# Mutating a nanobody against a cupin domain protein

The target is a cupin type-2 domain-containing protein from the Terrabacteria group. Its site combines beta strands, which offer hydrophobic side chains and backbone hydrogen-bonding groups, with neighbouring loops.

Target sequence: MPHTVITDLAETVTIQPGAVVSKVVHRDEDLDISVFGFDAGEALTEHTASRTAIVQVLEGRLRFTADGEDLDAGPGFWLHMTPGTPHALEAVEPTLMLLTLVRPA

The binder is a nanobody, a single antibody domain whose framework carries three variable loops, CDR1 to CDR3.

Starting binder sequence: QVQLVESGGGLVQAGGSLRLSCAASGSISRFNTAGWYRQAPGKQRELVAAILVGDIINYADSVKGRFTLSRDNAKNTVYLQMNSLKPEDTAVYYCNVFLNKFYWGQGTQVTVSS

Here is the predicted structure of the unmutated complex.
Amino acid sequence: MPHTVITDLAETVTIQPGAVVSKVVHRDEDLDISVFGFDAGEALTEHTASRTAIVQVLEGRLRFTADGEDLDAGPGFWLHMTPGTPHALEAVEPTLMLLTLVRPA
Amino acid sequence: QVQLVESGGGLVQAGGSLRLSCAASGSISRFNTAGWYRQAPGKQRELVAAILVGDIINYADSVKGRFTLSRDNAKNTVYLQMNSLKPEDTAVYYCNVFLNKFYWGQGTQVTVSS
């Protein structure tokens, strides 16, 4: 019976000095789940995604901008974005971010 | 063991173009992060462009609009197309990939003359 368990998402990625890194931790026909590791001060400049996206913070803190709104994204943060939503983010401190991308039906 | 081989560097006049290539041993698709960094003499290594999961490409502000990062999974190769080159782009360019840590190439020199 197919199910997937990851007991500690935060252990899937080790933050790299001076960098943003990412890793797919689960992929199926419905969604991709990825963990991003940001060193403090590292950023993703404004971009869009072609798929519905859910962003959560596992550890650390992001300054997240979506559709021009600035959001303080610490642990427990949950953001849903429709395809094409402009967004940018910067890590205030070393941060592990969870990204869920939903495949179109 | 991951091996990366850069090519395509050289001397070019300002306003010109170069295309850098980075060939990886094994399947490039298993590397969830791949990209290019550069280091000019006396300066710290800095991001140029990185491809991340979800088709996110992160460019340094100084190169956005001039450089294009791409990859060809069938050839296990990452490319950096560099247009409208400036003397400030002169540096050694290193490709890298992330698996459990960064793996780096040996670097290729890009020199832009004024």
């Amino acid at each position: 019976m197919p199910h997937t368990v990851i007991t500690d998402l935060a252990e899937t990625v080790t933050i790299q000095p001076g960098a943003v890194v990412s890793k797919v931790v689960h992929r199926d026909e419905d969604l991709d789940i990825s963990v991003f590791g940001f060193d403090a001060g590292e950023a993703l400049t404004e971009h869009t995604a072609s798929r519905t996206a859910i962003v959560q913070v596992l550890e650390g803190r992001l300054r997240f901008t979506a559709d021009g709104e600035d959001l303080d994204a610490g642990p427990g943060f949950w953001l849903h974005m429709t395809p094409g939503t402009p967004h940018a983010l910067e890590a205030v401190e070393p941060t592990l971010m969870l990204l869920t991308l939903v495949r179109p039906a | 063991q991951v091996q990366l081989v850069e090519s395509g560097g050289g001397l070019v006049q300002a306003g010109g173009s170069l295309r850098l290539s980075c060939a990886a041993s094994g399947s490039i698709s298993r590397f969830n992060t791949a990209g290019w960094y550069r280091q000019a003499p006396g300066k710290q290594r800095e991001l140029v462009a990185a491809i991340l999961v979800g088709d996110i490409i992160n460019y340094a502000d100084s190169v956005k609009g001039r450089f294009t990062l791409s990859r060809d999974n069938a050839k296990n190769t990452v490319y950096l197309q560099m247009n409208s080159l400036k003397p400030e782009d002169t540096a050694v360019y290193y490709c890298n990939v992330f698996l459990n840590k960064f793996y780096w190439g040996q670097g290729t020199q890009v020199t832009v003359s004024s």

Numbering is sequential along each chain and follows no antibody scheme. All structures and binding effects here are predicted by computation, with none measured at the bench. Each mutant is built from the running best, initially the starting design, and compared with it. Mutations are always in the binder.

## N58W

Binder N58, in CDR2, hydrogen-bonds to the backbone of target A43 and T45 and rests against L44 between them. With tryptophan here, the mutant ranks far worse. No reliable binding arrangement emerges, so its contacts are unknown. The bulky indole probably cannot reproduce the hydrogen bonds of the small amide.

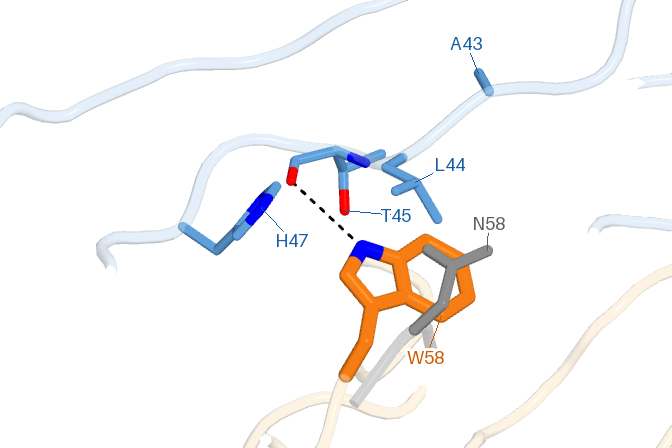
N58W beside target A43, L44, T45 and H47, with the old side chain gray, the new one orange and target residues blue. The close-ups each come from a single predicted structure, whose polar contacts are dashed; a bond that most other predictions lack is treated as absent in the text.

## L52V

In CDR2, binder L52 lies against a largely hydrophobic patch formed by target V20, V21, S22 and F36. Shortening it to valine is predicted to be very harmful. The binder can no longer be placed with confidence, perhaps because valine reaches too little of the patch.

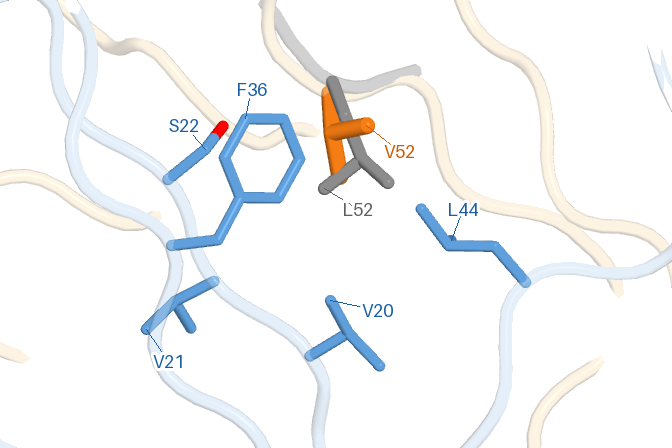
L52V with target V20, V21, S22, F36 and L44.

## I56Y

Binder I56, also in CDR2, contacts target F36 and H47. Predicted affinity is lower with tyrosine. The new side chain meets target L44 and H47 and hydrogen-bonds to T45, but leaves F36. The added polar bonds apparently do not repay the altered hydrophobic fit.

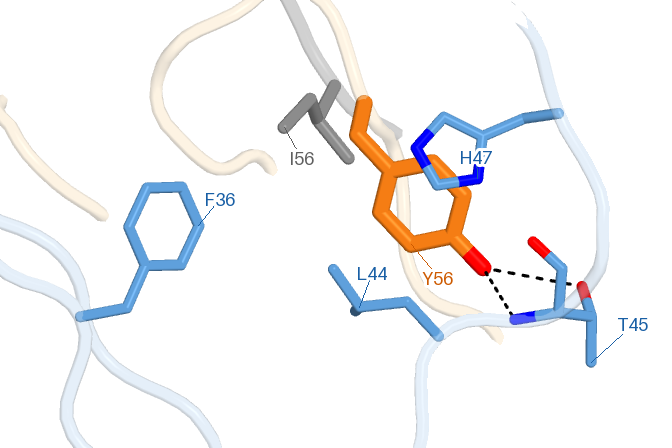
I56Y with target F36, L44, T45 and H47.

## N58G

Glycine removes the side chain of binder N58, which engages target A43, L44 and T45. The modelled interface deteriorates sharply, leaving no dependable structure to inspect. Since both tryptophan and glycine fare badly, excess bulk cannot be the whole explanation, and the amide's hydrogen bonds probably matter.

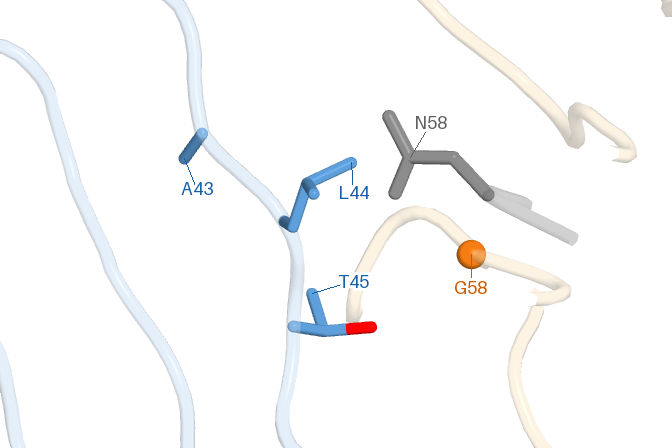
N58G with target A43, L44 and T45.

## V53H

Binder V53, in CDR2, hydrogen-bonds through its backbone to target S22 and nestles among target S22, K23, V24, S34 and F36. The histidine mutant ranks far worse. Its placement is uncertain, but a larger, polar ring plausibly fits poorly in this close, partly hydrophobic space.

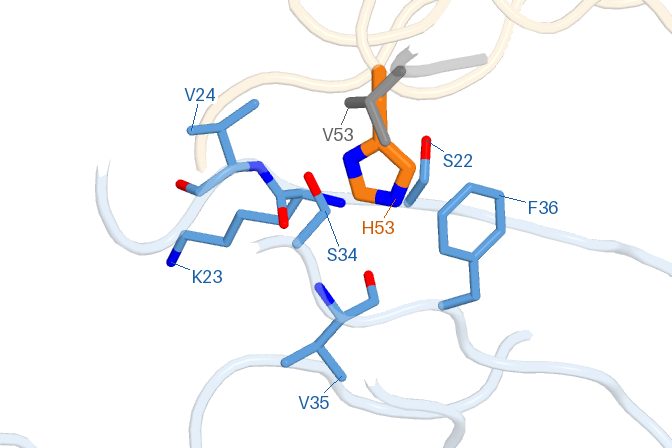
V53H laid onto the earlier design's pose, with target S22, K23, V24, S34, V35 and F36.

## V53L

Leucine keeps binder position 53 hydrophobic while lengthening the side chain that sits against target V24, S34 and F36. Predicted affinity is much lower, and no convincing complex forms in the model. Together with histidine, this suggests that the position needs valine's compact, beta-branched shape.

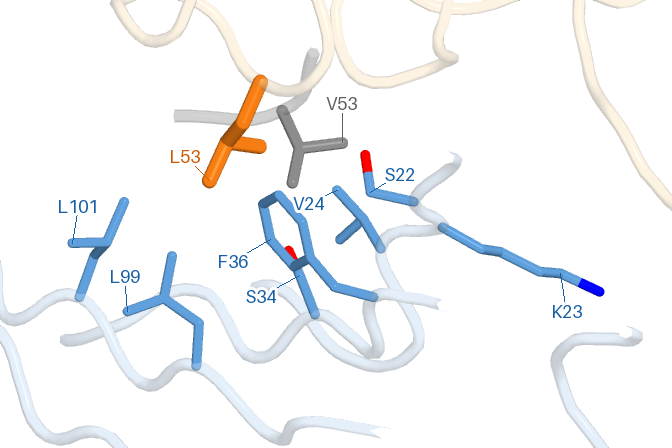
V53L with target S22, K23, V24, S34, F36, L99 and L101.

## F98L

In CDR3, binder F98 presses against target Q16 and V21. Replacing it with leucine is predicted to be harmful. L98 contacts target K23 instead, while binder N58 and K64 lose hydrogen bonds to target A43 and T45, respectively. Binder R30 also comes near the like-charged target R27. The ring may help set the position of the whole binder.

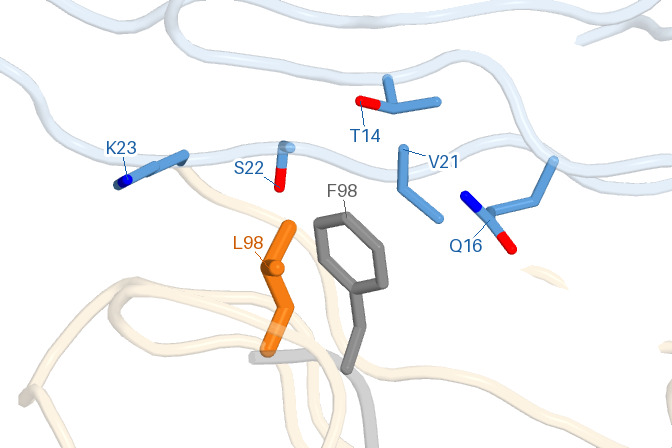
F98L with target T14, Q16, V21, S22 and K23.

## T33W

Binder T33, in CDR1, touches target V21 and hydrogen-bonds to both the backbone and side chain of target S22. With tryptophan, the modelled interface deteriorates severely. No trustworthy pose remains, probably because the mutation removes a well-placed hydroxyl and crowds the target strand.

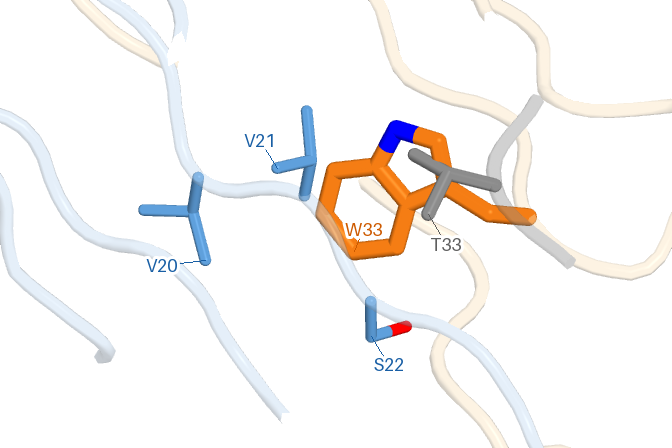
T33W with target V20, V21 and S22.

## Y59R

Binder Y59, in CDR2, only grazes target T45. The arginine mutant ranks better and becomes the running best. R59 itself has no consistent contact with the target. Elsewhere, binder I56 reaches target L44 and binder F98 reaches target V13, while hydrogen bonds from binder N58 to target A43 and binder K64 to target T45 disappear. These mixed changes do not clearly explain the gain.

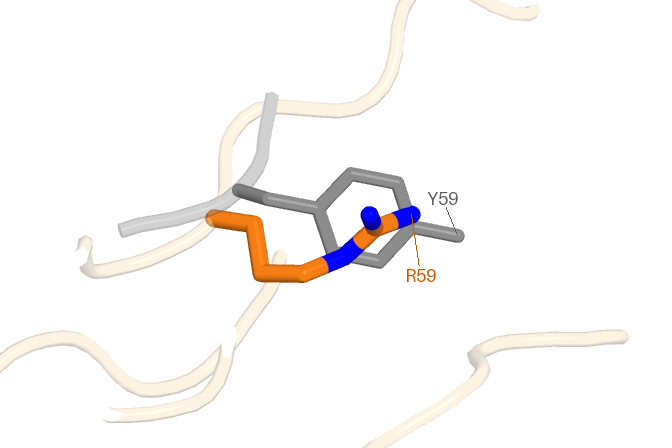
Y59R, with no target residue close enough to be drawn.

## L52F

In the running best, binder L52 contacts target V20, V21, S22, F36 and L44. Phenylalanine is predicted to be helpful and is carried forward alongside Y59R. The ring keeps all these partners except V21. Binder N58 gains hydrogen bonds to the backbone of target A43 and T45, although binder F98 leaves target V13. Given the valine result, a larger hydrophobic side chain seems to fill this patch better.

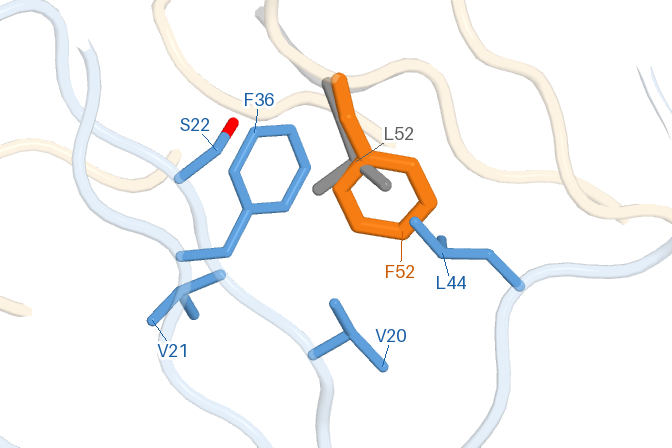
L52F with target V20, V21, S22, F36 and L44.

## G54F

Binder G54, in CDR2, has no side chain and makes only glancing contact with target L101. Phenylalanine leaves predicted affinity about the same, so the running best keeps glycine. The ring reaches target V24, R27, D32, I33, S34 and L101. Among other shifts, binder N32 loses its hydrogen bond to target V24, and binder V53 leaves target S34. Gains and losses may cancel.

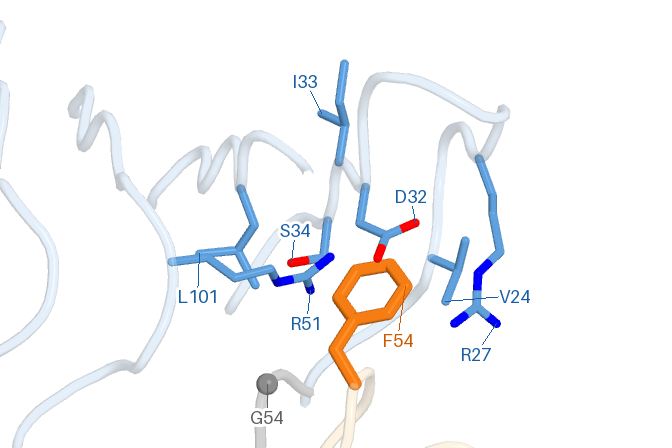
G54F with target V24, R27, D32, I33, S34, R51 and L101.

## T33S

Serine removes a methyl group from binder T33, which touches target V21 and hydrogen-bonds to target S22. This mutant ranks far worse. S33 preserves the hydrogen bonds but loses the V21 contact, and binder I56 leaves target L44. The hydroxyl alone appears insufficient: threonine's methyl probably supplies packing and helps hold the side chain in place.

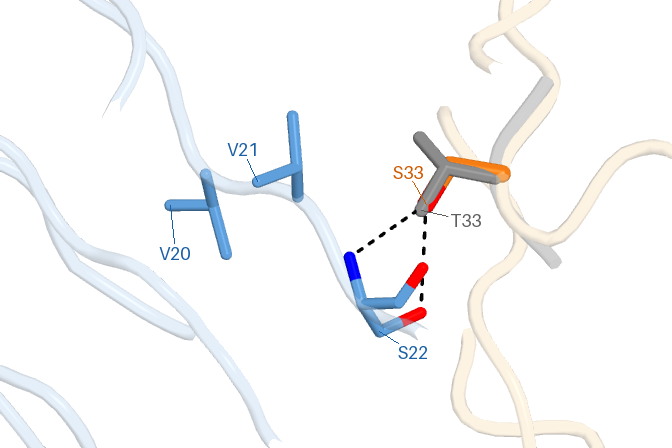
T33S with target V20, V21 and S22.

## F102L

Binder F102, in CDR3, lies against target Q16, A19 and V21. Predicted affinity is higher with leucine, which joins the running best. L102 retains only Q16 as a partner and adds a hydrogen bond to it from its own backbone. Binder framework residue Y37 now touches target A19 and hydrogen-bonds to the backbone of target V20. Binder F52 gains target V21, though binder V53 and I56 lose some packing. The smaller side chain may let this target loop settle closer to the framework.

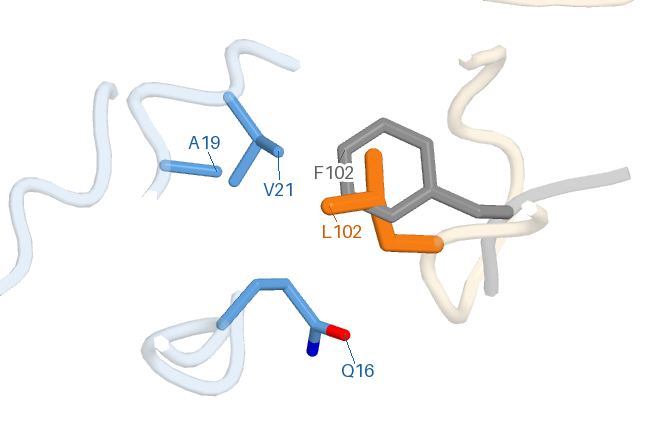
F102L with target Q16, A19 and V21.

## F98Y

Binder F98 now contacts target Q16, V21 and S22, and tyrosine adds a hydroxyl to its ring. The modelled interface deteriorates, so phenylalanine stays. Y98 keeps target Q16 and V21 but loses S22. Hydrogen bonds from binder Y37 to target V20 and binder N58 to target H47 also disappear. As with leucine, a change here seems to disturb how the binder sits.

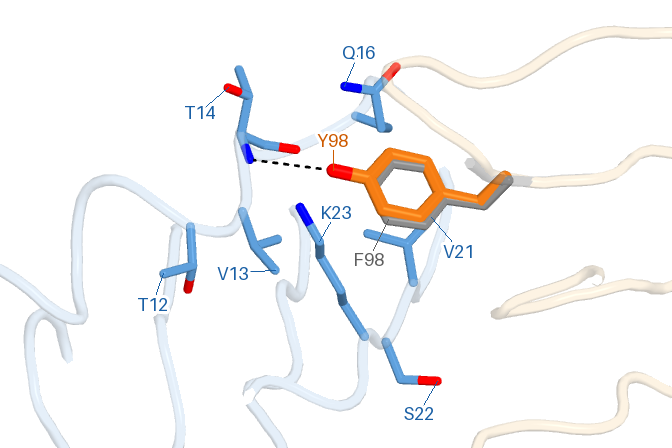
F98Y with target residues including V13, Q16, V21, S22 and K23.

## N100Y

Binder N100, in CDR3, hydrogen-bonds to target K23. Tyrosine is predicted to be harmless but brings no clear benefit, and it is not kept. Y100 gives up that bond and merely brushes target Q16, suggesting that the bond contributes little.

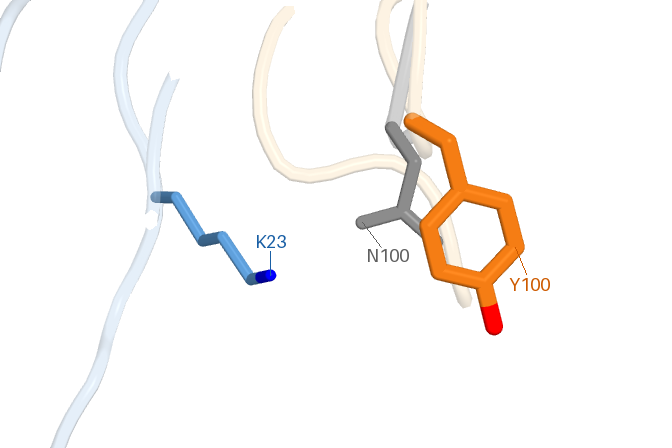
N100Y with target K23.

## G54F with L102 present

Binder G54, which only skims target R51 and L101, is mutated to phenylalanine in a running best that now includes F102L. The mutant ranks better and is kept. F54 again meets target V24, R27, D32, I33, S34 and L101, while the only contact lost is between binder V53 and target F36. The two G54F mutants differ only at binder position 102, so leucine there may seat the binder in a way that accepts the ring at less cost.

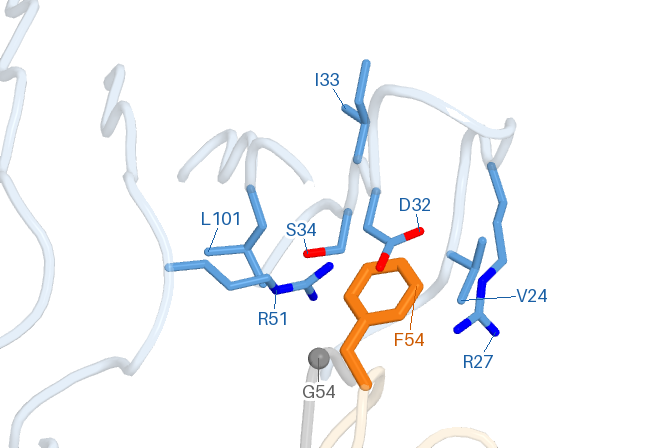
G54F among target V24, R27, D32, I33, S34, R51 and L101.

## The design with L52F, G54F, Y59R and F102L

The overall best carries these four mutations. It ranks far better than the starting design, and its interface is predicted with confidence.

Final binder sequence: QVQLVESGGGLVQAGGSLRLSCAASGSISRFNTAGWYRQAPGKQRELVAAIFVFDIINRADSVKGRFTLSRDNAKNTVYLQMNSLKPEDTAVYYCNVFLNKLYWGQGTQVTVSS

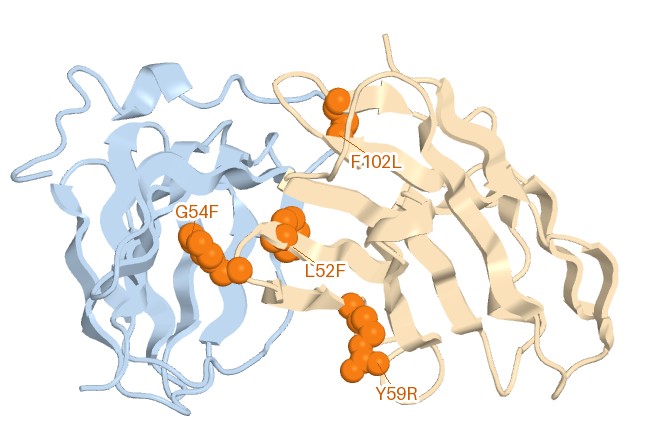
The whole final complex, with the target pale blue, the binder pale orange and side chains that differ from the start as orange spheres.

## What this target wants from a binder

The predictions favor a close fit along the target strand from V20 to V24, carried by binder positions 33, 52, 53 and 98. Position 33 does best with threonine, offering both a hydroxyl and a methyl, and position 53 with compact valine. Positions 52 and 98 favor phenylalanine. Beside target L44 and T45, binder position 58 favors asparagine and its hydrogen bonds, while isoleucine is preferred to tyrosine at binder position 56.

Around this core, the predictions favor leucine at binder position 102 and, with it present, phenylalanine at 54 to cover the patch around target V24 and L101. Arginine at binder position 59 is favored for unclear reasons, and position 100 accepts either asparagine or tyrosine.

The changes to avoid in the binder, according to the predictions, are shrinking 52, enlarging 53, adding or removing bulk at 33 or 58, and swapping the ring at 98 for leucine or tyrosine. Extra contacts alone do not ensure higher predicted affinity, so each mutation needs judging across the whole interface and alongside the mutations already present.